Side-chain replacements in a nanobody against a HicB-like antitoxin

The starting design is a nanobody that sits across a helix and neighboring strands of the HicB-like antitoxin domain-containing protein from Dehalococcoides mccartyi. Every structure here is a model, and every binding outcome is a prediction drawn from such models.

Target: METISKNLDYYMGLPYTVVIEPDEDNDGGTYYVARALELTGCIGDGDTPEEALESLAIHKRMWIESQLADGASIPEPQQKFNDYTKLIA

Starting nanobody: QVQLQESGGGLVQAGGSLRLSCAASGTILSDLAAGWYRQAPGKEREFVAAITIFGSTDYADSVKGRFTISRDNAKNTVYLQMNSLKPEDTAVYYCAVSFLNHGSRDNPDYWGQGTQVTVSS

This is the structural model for those sequences.
């Protein structure tokens, strides 16, 4: 029955919540920060929102690899509220 | 283990040029932002130049137009071309790398050992 391991590819494919916000560098120029909210400290940045997302993907891979190597649990994106089984058990 | 090794420093007369190299091992430089920093005796370490994983560059005002940061991903190496050198450029120069392109510029994740640049008048 158990046929799928939770490896790097599994976590990289999960729909983590991503927030992108502008920030200001030391010279007053604008750059963008992307955060995976469920993965504490998993942040990317770049000169455009697109670059920030690509940077986040690179950092997320490294973050997940490190957690897997340590045997640590990796948060998954929040399930929708409609887990009715837990509410009536 | 990430290791960064600078080379190319030395003594040069004012107006001269040097090219610093930073060879990386234990990591792939194309996945990281890279930068150069310097520290003169009795002063705080200061930012000199940075290059993002996407190739965008930034420079301290004091070196703009004179210094150029670049990278050769095939050689896993970052360079700093320093032209029109001044005595005020005398310092130990450090290579550094970061997971972030902008957000950790003041506190890079890994540092090299440093190479001395001395500019005589």
């Amino acid at each position: 029955m158990e046929t799928i391991s939770k490896n790097l590819d599994y976590y990289m494919g999960l729909p983590y919540t991503v927030v992108i916000e502008p920030d200001e560098d030391n010279d007053g120029g604008t750059y963008y920060v992307a955060r995976a909210l469920e993965l504490t400290g998993c942040i990317g940045d770049g000169d455009t929102p697109e670059e920030a997302l690509e940077s986040l993907a690179i950092h997320k891979r490294m973050w997940i690899e490190s957690q897997l190597a340590d045997g640590a649990s990796i948060p998954e994106p929040q399930q929708k509220f409609n887990d009715y089984t837990k509410l009536i058990a | 283990q990430v290791q960064l090794q600078e080379s190319g420093g030395g003594l040069v007369q004012a107006g001269g040029s040097l090219r610093l190299s930073c060879a990386a091992s234990g990591t792939i430089l194309s996945d990281l932002a890279a930068g150069w920093y310097r520290q003169a005796p009795g002063k705080e370490r200061e930012f000199v130049a940075a290059i993002t994983i996407f190739g965008s560059t930034d420079y301290a005002d004091s070196v703009k137009g004179r210094f150029t940061i670049s990278r050769d991903n095939a050689k896993n190496t970052v360079y700093l071309q320093m032209n029109s050198l001044k005595p005020e450029d005398t310092a130990v120069y450090y290579c550094a790398v970061s997971f972030l392109n902008h957000g950790s510029r003041d506190n890079p994740d890994y540092w090299g050992q440093g190479t001395q640049v001395t500019v005589s008048s």

Numbering runs sequentially along each chain, and residues are the binder's unless marked as the target's. Asp31 in CDR1, Ile53 and Phe54 in CDR2, and Phe99 in CDR3 rest on the target helix spanning Glu51 to Met62. Leu100 lies along a target strand, where Asn101, His102 and Gly103 hydrogen-bond to target Asp45. This design is the first running best, and each candidate is built on and compared with the running best.

What is the binding outcome of Ile28Thr/Thr52Asn/Asn107Asp? A predicted reduction. These positions, in CDR1, CDR2 and CDR3 respectively, have no steady hold on the target beforehand. The candidate has no reliable pose, and the old contacts do not explain why.

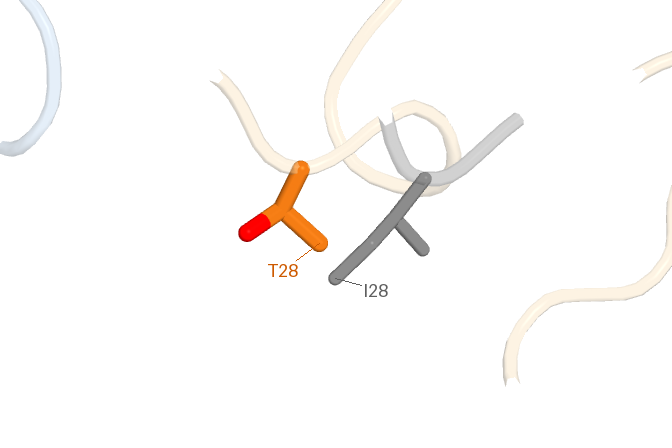
Ile28Thr, with no target residue close enough to draw; close-ups show old side chains gray, new ones orange and target residues blue. In every panel, a dashed line is a polar contact in that particular model; the text counts only contacts that most of the models share.

Does Thr52Asn/Asn107Asp make the association less stable? Yes, in the prediction it does, and the pose is again uncertain. Ile28Thr is therefore not needed for a loss. Added negative charge might suit this acidic target poorly, but neither replacement is tested alone.

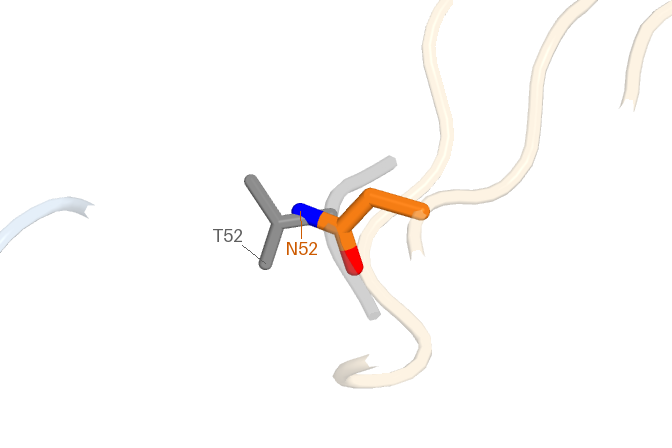
Thr52Asn, with no target residue near enough to show.

Is Asp31Lys/Ile53Thr/Asn101Arg likely to gain or lose affinity? It is expected to lose a great deal. Asp31 and Ile53 originally touch target Ile58 and Ser55, while Asn101 hydrogen-bonds to target Asp45. No dependable pose emerges; arginine may be too long for that spot despite its complementary charge.

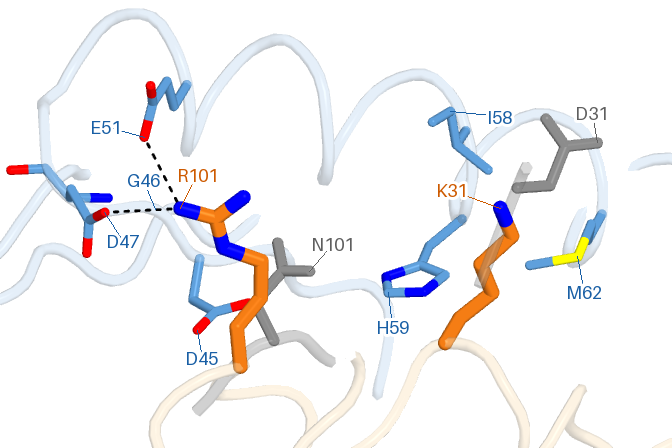
Asn101Arg and Asp31Lys, with target Asp45, Asp47, Ile58 and Met62.

What is the verdict on Phe54Tyr/Tyr59Asn/Phe99Tyr? Unfavorable, with weaker predicted binding. Phe54 lies against target Glu51, Glu54 and Ser55, and Phe99 against target His59 and Met62. Both gain a hydroxyl, while Tyr59, with no stable contact, loses its ring. With the new pose unresolved, the cause remains open.

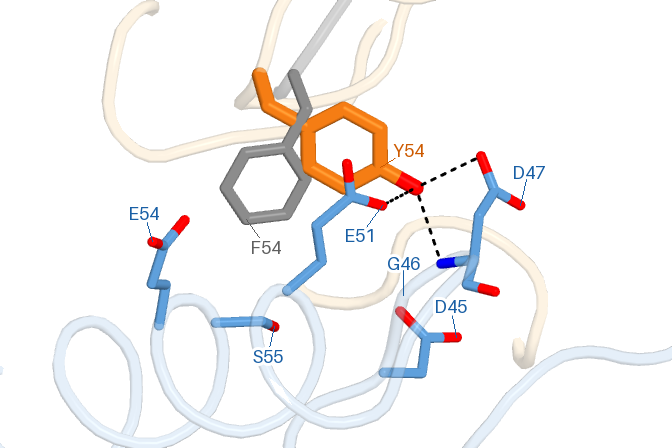
Phe54Tyr, with target Glu51, Glu54 and Ser55.

If the binder carried Asp31Glu/Phe54Ala/Tyr59Phe/Leu100Ile, would it bind more strongly? No, modeled binding weakens sharply, with no trustworthy pose. Alanine removes the ring lying on the target helix, and isoleucine branches closer to the backbone where Leu100 meets target Ile43, Gly44 and Asp45. Either could spoil the packing.

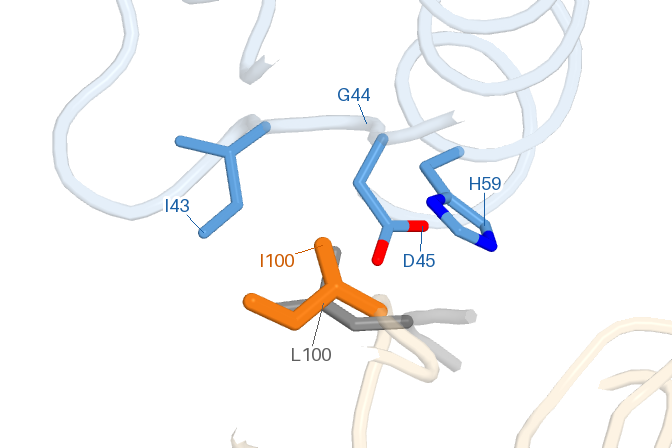
Leu100Ile, with target Ile43, Gly44 and Asp45.

What comes of Phe54Leu/Ser56Thr/Phe99Leu/Asn101Gln? A large predicted reduction. Ser56 only grazes target Asp47, but the other replacements remove rings from the helix and lengthen the amide bonded to target Asp45. The model cannot place this candidate reliably, so lost packing and misplaced hydrogen bonds are only plausible causes.

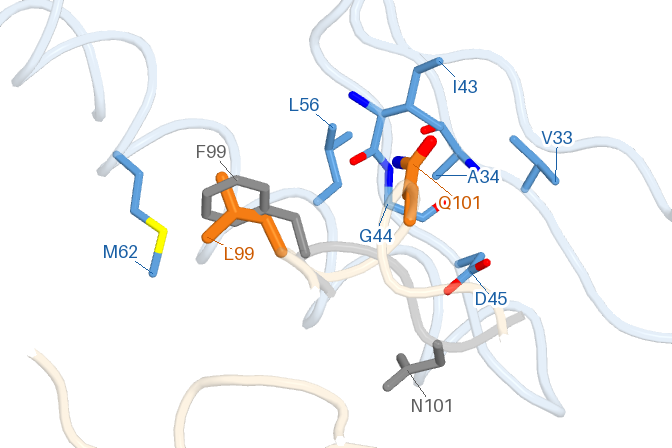
Phe99Leu and Asn101Gln laid onto the earlier pose, with target Ile43, Asp45 and Met62.

Does Phe54Trp/Ser56Arg destabilize the association? No, it is predicted to become much more stable. Trp54 keeps the helix contacts, reaches target Gly46 and hydrogen-bonds to target Glu54. Arg56 forms salt bridges with target Asp47 and Glu51, which serine cannot do. A broader ring and a positive charge appear to suit this acidic patch, although His102 stops packing against target Asp45. Both replacements enter the running best.

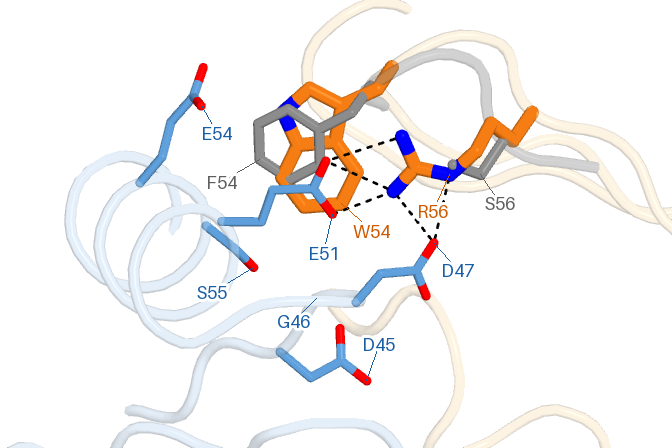
Phe54Trp and Ser56Arg, with target Gly46, Asp47, Glu51, Glu54 and Ser55.

Should Asp31Arg/His102Asn/Arg105Ser gain or lose affinity? A heavy loss is predicted. Beforehand, Asp31 touches target Ile58 and Met62, His102 rests on target Tyr31 and hydrogen-bonds to target Asp47, and Arg105 just brushes target Asp27. The candidate has no settled pose; losing the histidine ring is one possible reason.

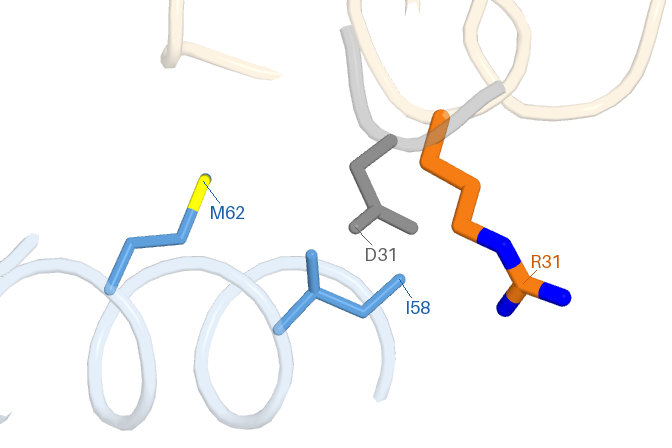
Asp31Arg laid onto the earlier pose, with target Ile58 and Met62.

How does Ile28Thr/Leu32Phe/Phe99Tyr fare? Favorably, with stronger computed binding. Thr28 stays clear of the target, Phe32 takes over leucine's contact with target Met62, and Tyr99 still covers target His59 and Met62. Aromatic rings often pack well against methionine, but the unchanged partners do not explain the gain. This becomes the running best, including Ile28Thr and Phe99Tyr, both seen earlier in losing combinations.

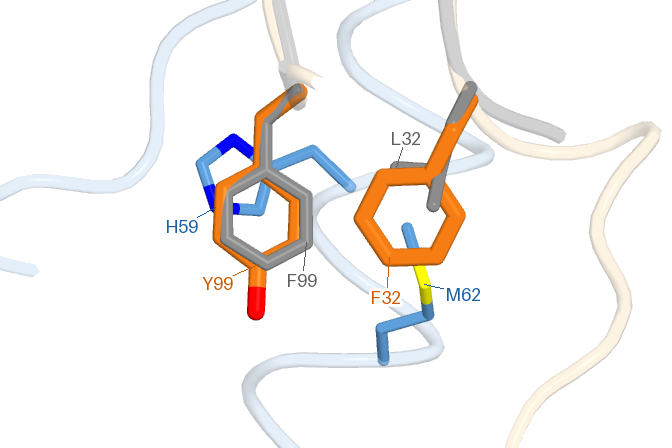
Phe99Tyr and Leu32Phe, with target His59 and Met62.

Would Ala33Arg/Thr52Asn/Gly103Pro/Ser104Asp strengthen binding? Yes, according to the model. Positions 33 and 52 still make no steady contact. Pro103, lacking a backbone NH, gives up glycine's bond to target Asp45. Asn101 keeps only its backbone bond there, and His102 releases target Asp47.

In exchange, Asp104 hydrogen-bonds to target Asn26, which serine did not, and packs against target Asp25 despite their like charges. His102 also reaches target Asp25, while Arg105 gains a salt bridge to target Asp23 and a hydrogen bond to target Tyr31. These CDR3 contacts seem to outweigh those lost, and all four replacements join the running best.

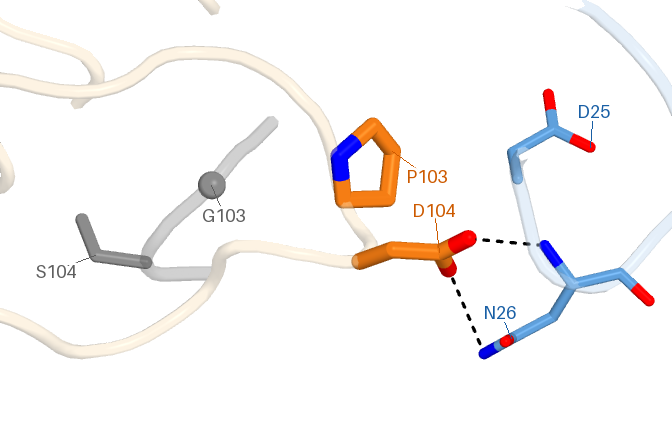
Ser104Asp and Gly103Pro, with the old binder laid onto the new pose beside target Asp25 and Asn26.

What is the outcome of Trp54His/Tyr99Leu/His102Lys? A steep drop in predicted binding, with no convincing pose. Position 54 gets a smaller ring, position 99 loses its ring, and flexible lysine replaces the histidine fitted against target Asp25 and Tyr31. Reduced packing is a reasonable inference, though no single replacement can be blamed.

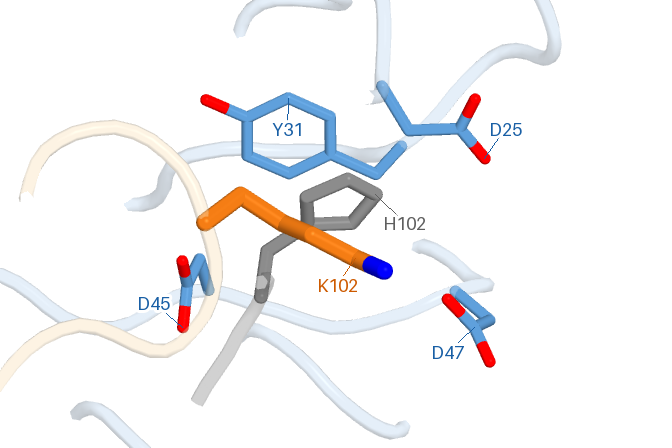
His102Lys, with target Asp25, Tyr31, Asp45 and Asp47.

Does Phe32Met/Trp54Phe/Arg56Ser/Arg105Gly loosen the association? Yes, it is predicted to be far less stable. Met32 hardly reaches target Met62, and Phe54 keeps only its packing on target Glu51 and Glu54. Ser56 and Gly105 lose the salt bridges to target Asp47, Glu51 and Asp23. Giving up charge pairing and packing together probably accounts for the loss.

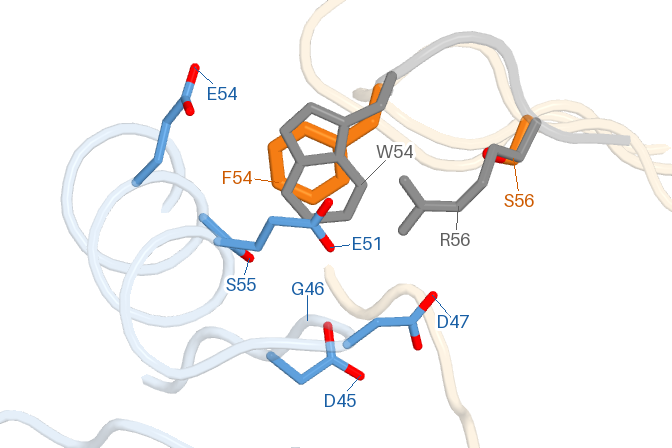
Trp54Phe and Arg56Ser, with target Asp47, Glu51, Glu54 and Ser55.

Is affinity likely to rise or fall with Phe32Met/Tyr99Phe/His102Arg/Arg105Pro? It is expected to fall greatly. Met32 and Phe99 preserve the helix contacts, and Arg102 forms a salt bridge with target Asp25. However, Pro105 abandons target Asp23 and Tyr31, and Asp104 loses its packing on target Asp25 and its bond to the backbone of target Asn26. The new bridge apparently cannot compensate.

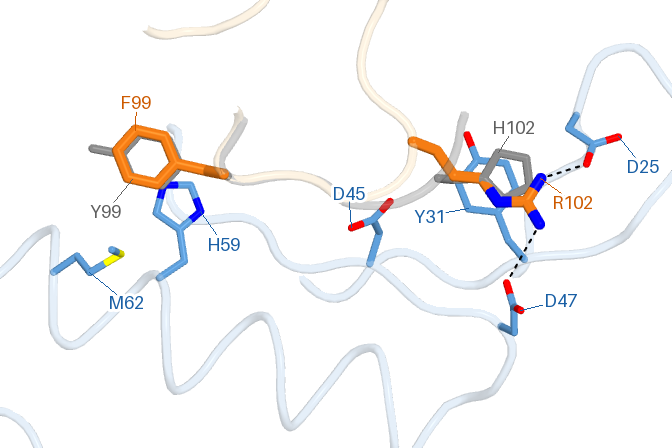
His102Arg and Tyr99Phe, with target Asp25, Tyr31, His59 and Met62.

What is the verdict on Trp54Arg/Arg105Pro? Unfavorable, with much weaker predicted binding and an undetermined pose. Arginine could complement the target's glutamates but lacks tryptophan's broad face, while proline cannot pair with target Asp23. Both ends of the interface may suffer.

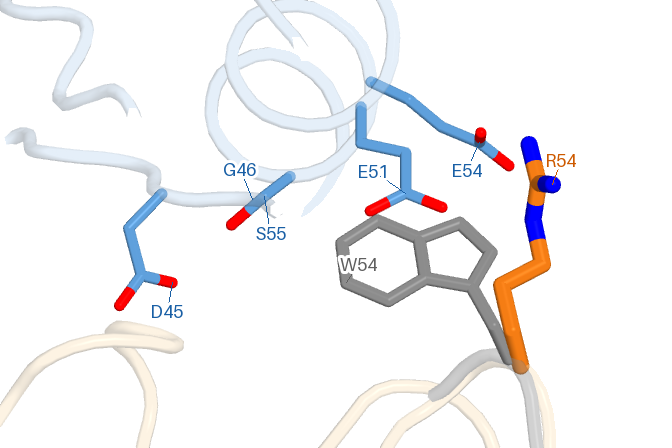
Trp54Arg laid onto the earlier pose, with target Glu51, Glu54 and Ser55.

With Asn101Leu/Asp104Leu, would binding get stronger? No, it weakens greatly in the model, and the pose shifts. Leu101 loses the backbone bond to target Asp45, only skimming it and target Ser55. Leu104 merely grazes target Asn26, where aspartate made hydrogen bonds. Nonpolar side chains seem ill suited to this polar surface.

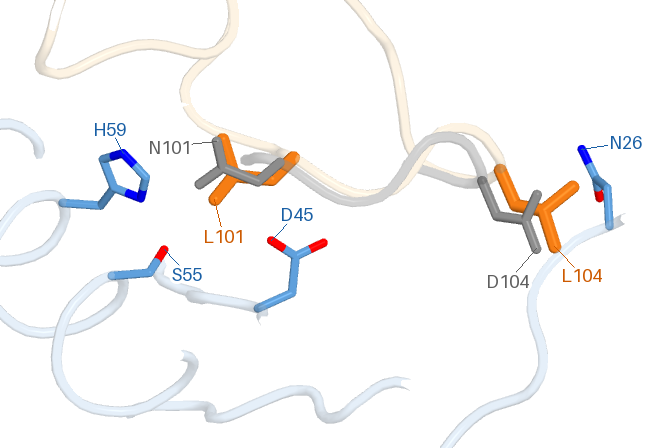
Asp104Leu and Asn101Leu, with the old binder laid onto the new pose beside target Asn26, Asp45 and Ser55.

What results from Phe32Gly/Leu100Ser? A large reduction in predicted binding. Gly32 no longer reaches target Met62, and Ser100 scarcely touches the strand that leucine covered from target Ile43 to Asp45. Both replacements strip away nonpolar packing, the likely cause.

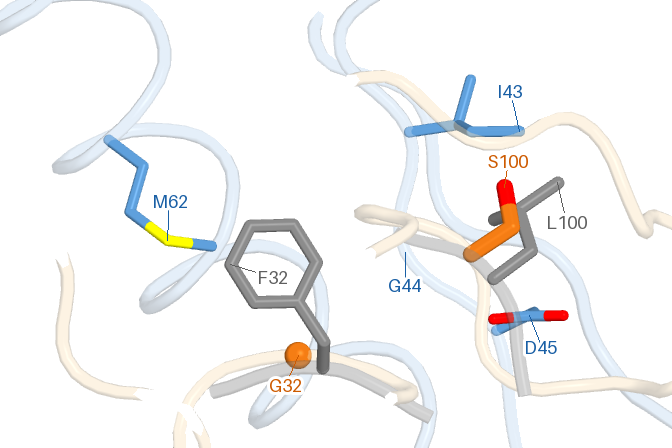
Leu100Ser and Phe32Gly, with target Ile43, Gly44, Asp45 and Met62.

The best design overall carries Ile28Thr/Leu32Phe/Ala33Arg/Thr52Asn/Phe54Trp/Ser56Arg/Phe99Tyr/Gly103Pro/Ser104Asp. It has a confidently modeled interface and far stronger predicted binding than the start.

Final nanobody: QVQLQESGGGLVQAGGSLRLSCAASGTTLSDFRAGWYRQAPGKEREFVAAINIWGRTDYADSVKGRFTISRDNAKNTVYLQMNSLKPEDTAVYYCAVSYLNHPDRDNPDYWGQGTQVTVSS

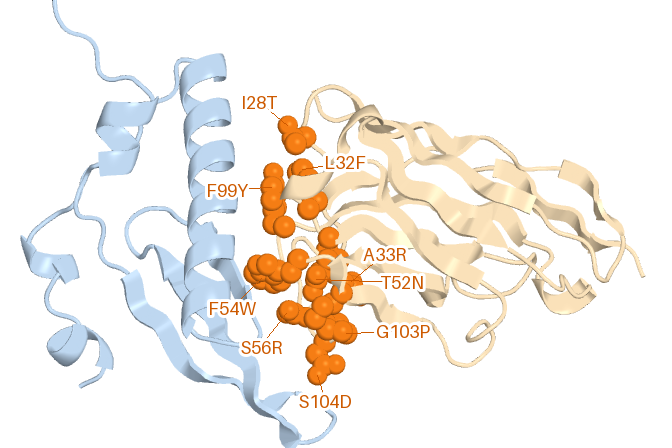
The final complex, with the target pale blue, the binder pale orange and side chains that differ from the start as orange spheres.

Because replacements come in groups, the lessons for individual positions are inferences. Along the target helix, the predictions favor broad aromatic side chains: Trp54 against target Glu51, Glu54 and Ser55, and Phe32 and Tyr99 around target Met62. They favor arginine where it reaches acidic partners, at 56 for target Asp47 and Glu51 and at 105 for target Asp23. Elsewhere in CDR3 they favor Leu100 on the target strand, Asn101 and His102 with backbone bonds to target Asp45, and polar Asp104 beside target Asn26.

The predictions argue against shrinking the packing residues, removing those arginines, or placing leucine at both 101 and 104. They also give no support to adding positive charge indiscriminately: despite the acidic surface, every candidate with a new lysine or arginine at 31, 54, 101 or 102 is predicted to bind much more weakly.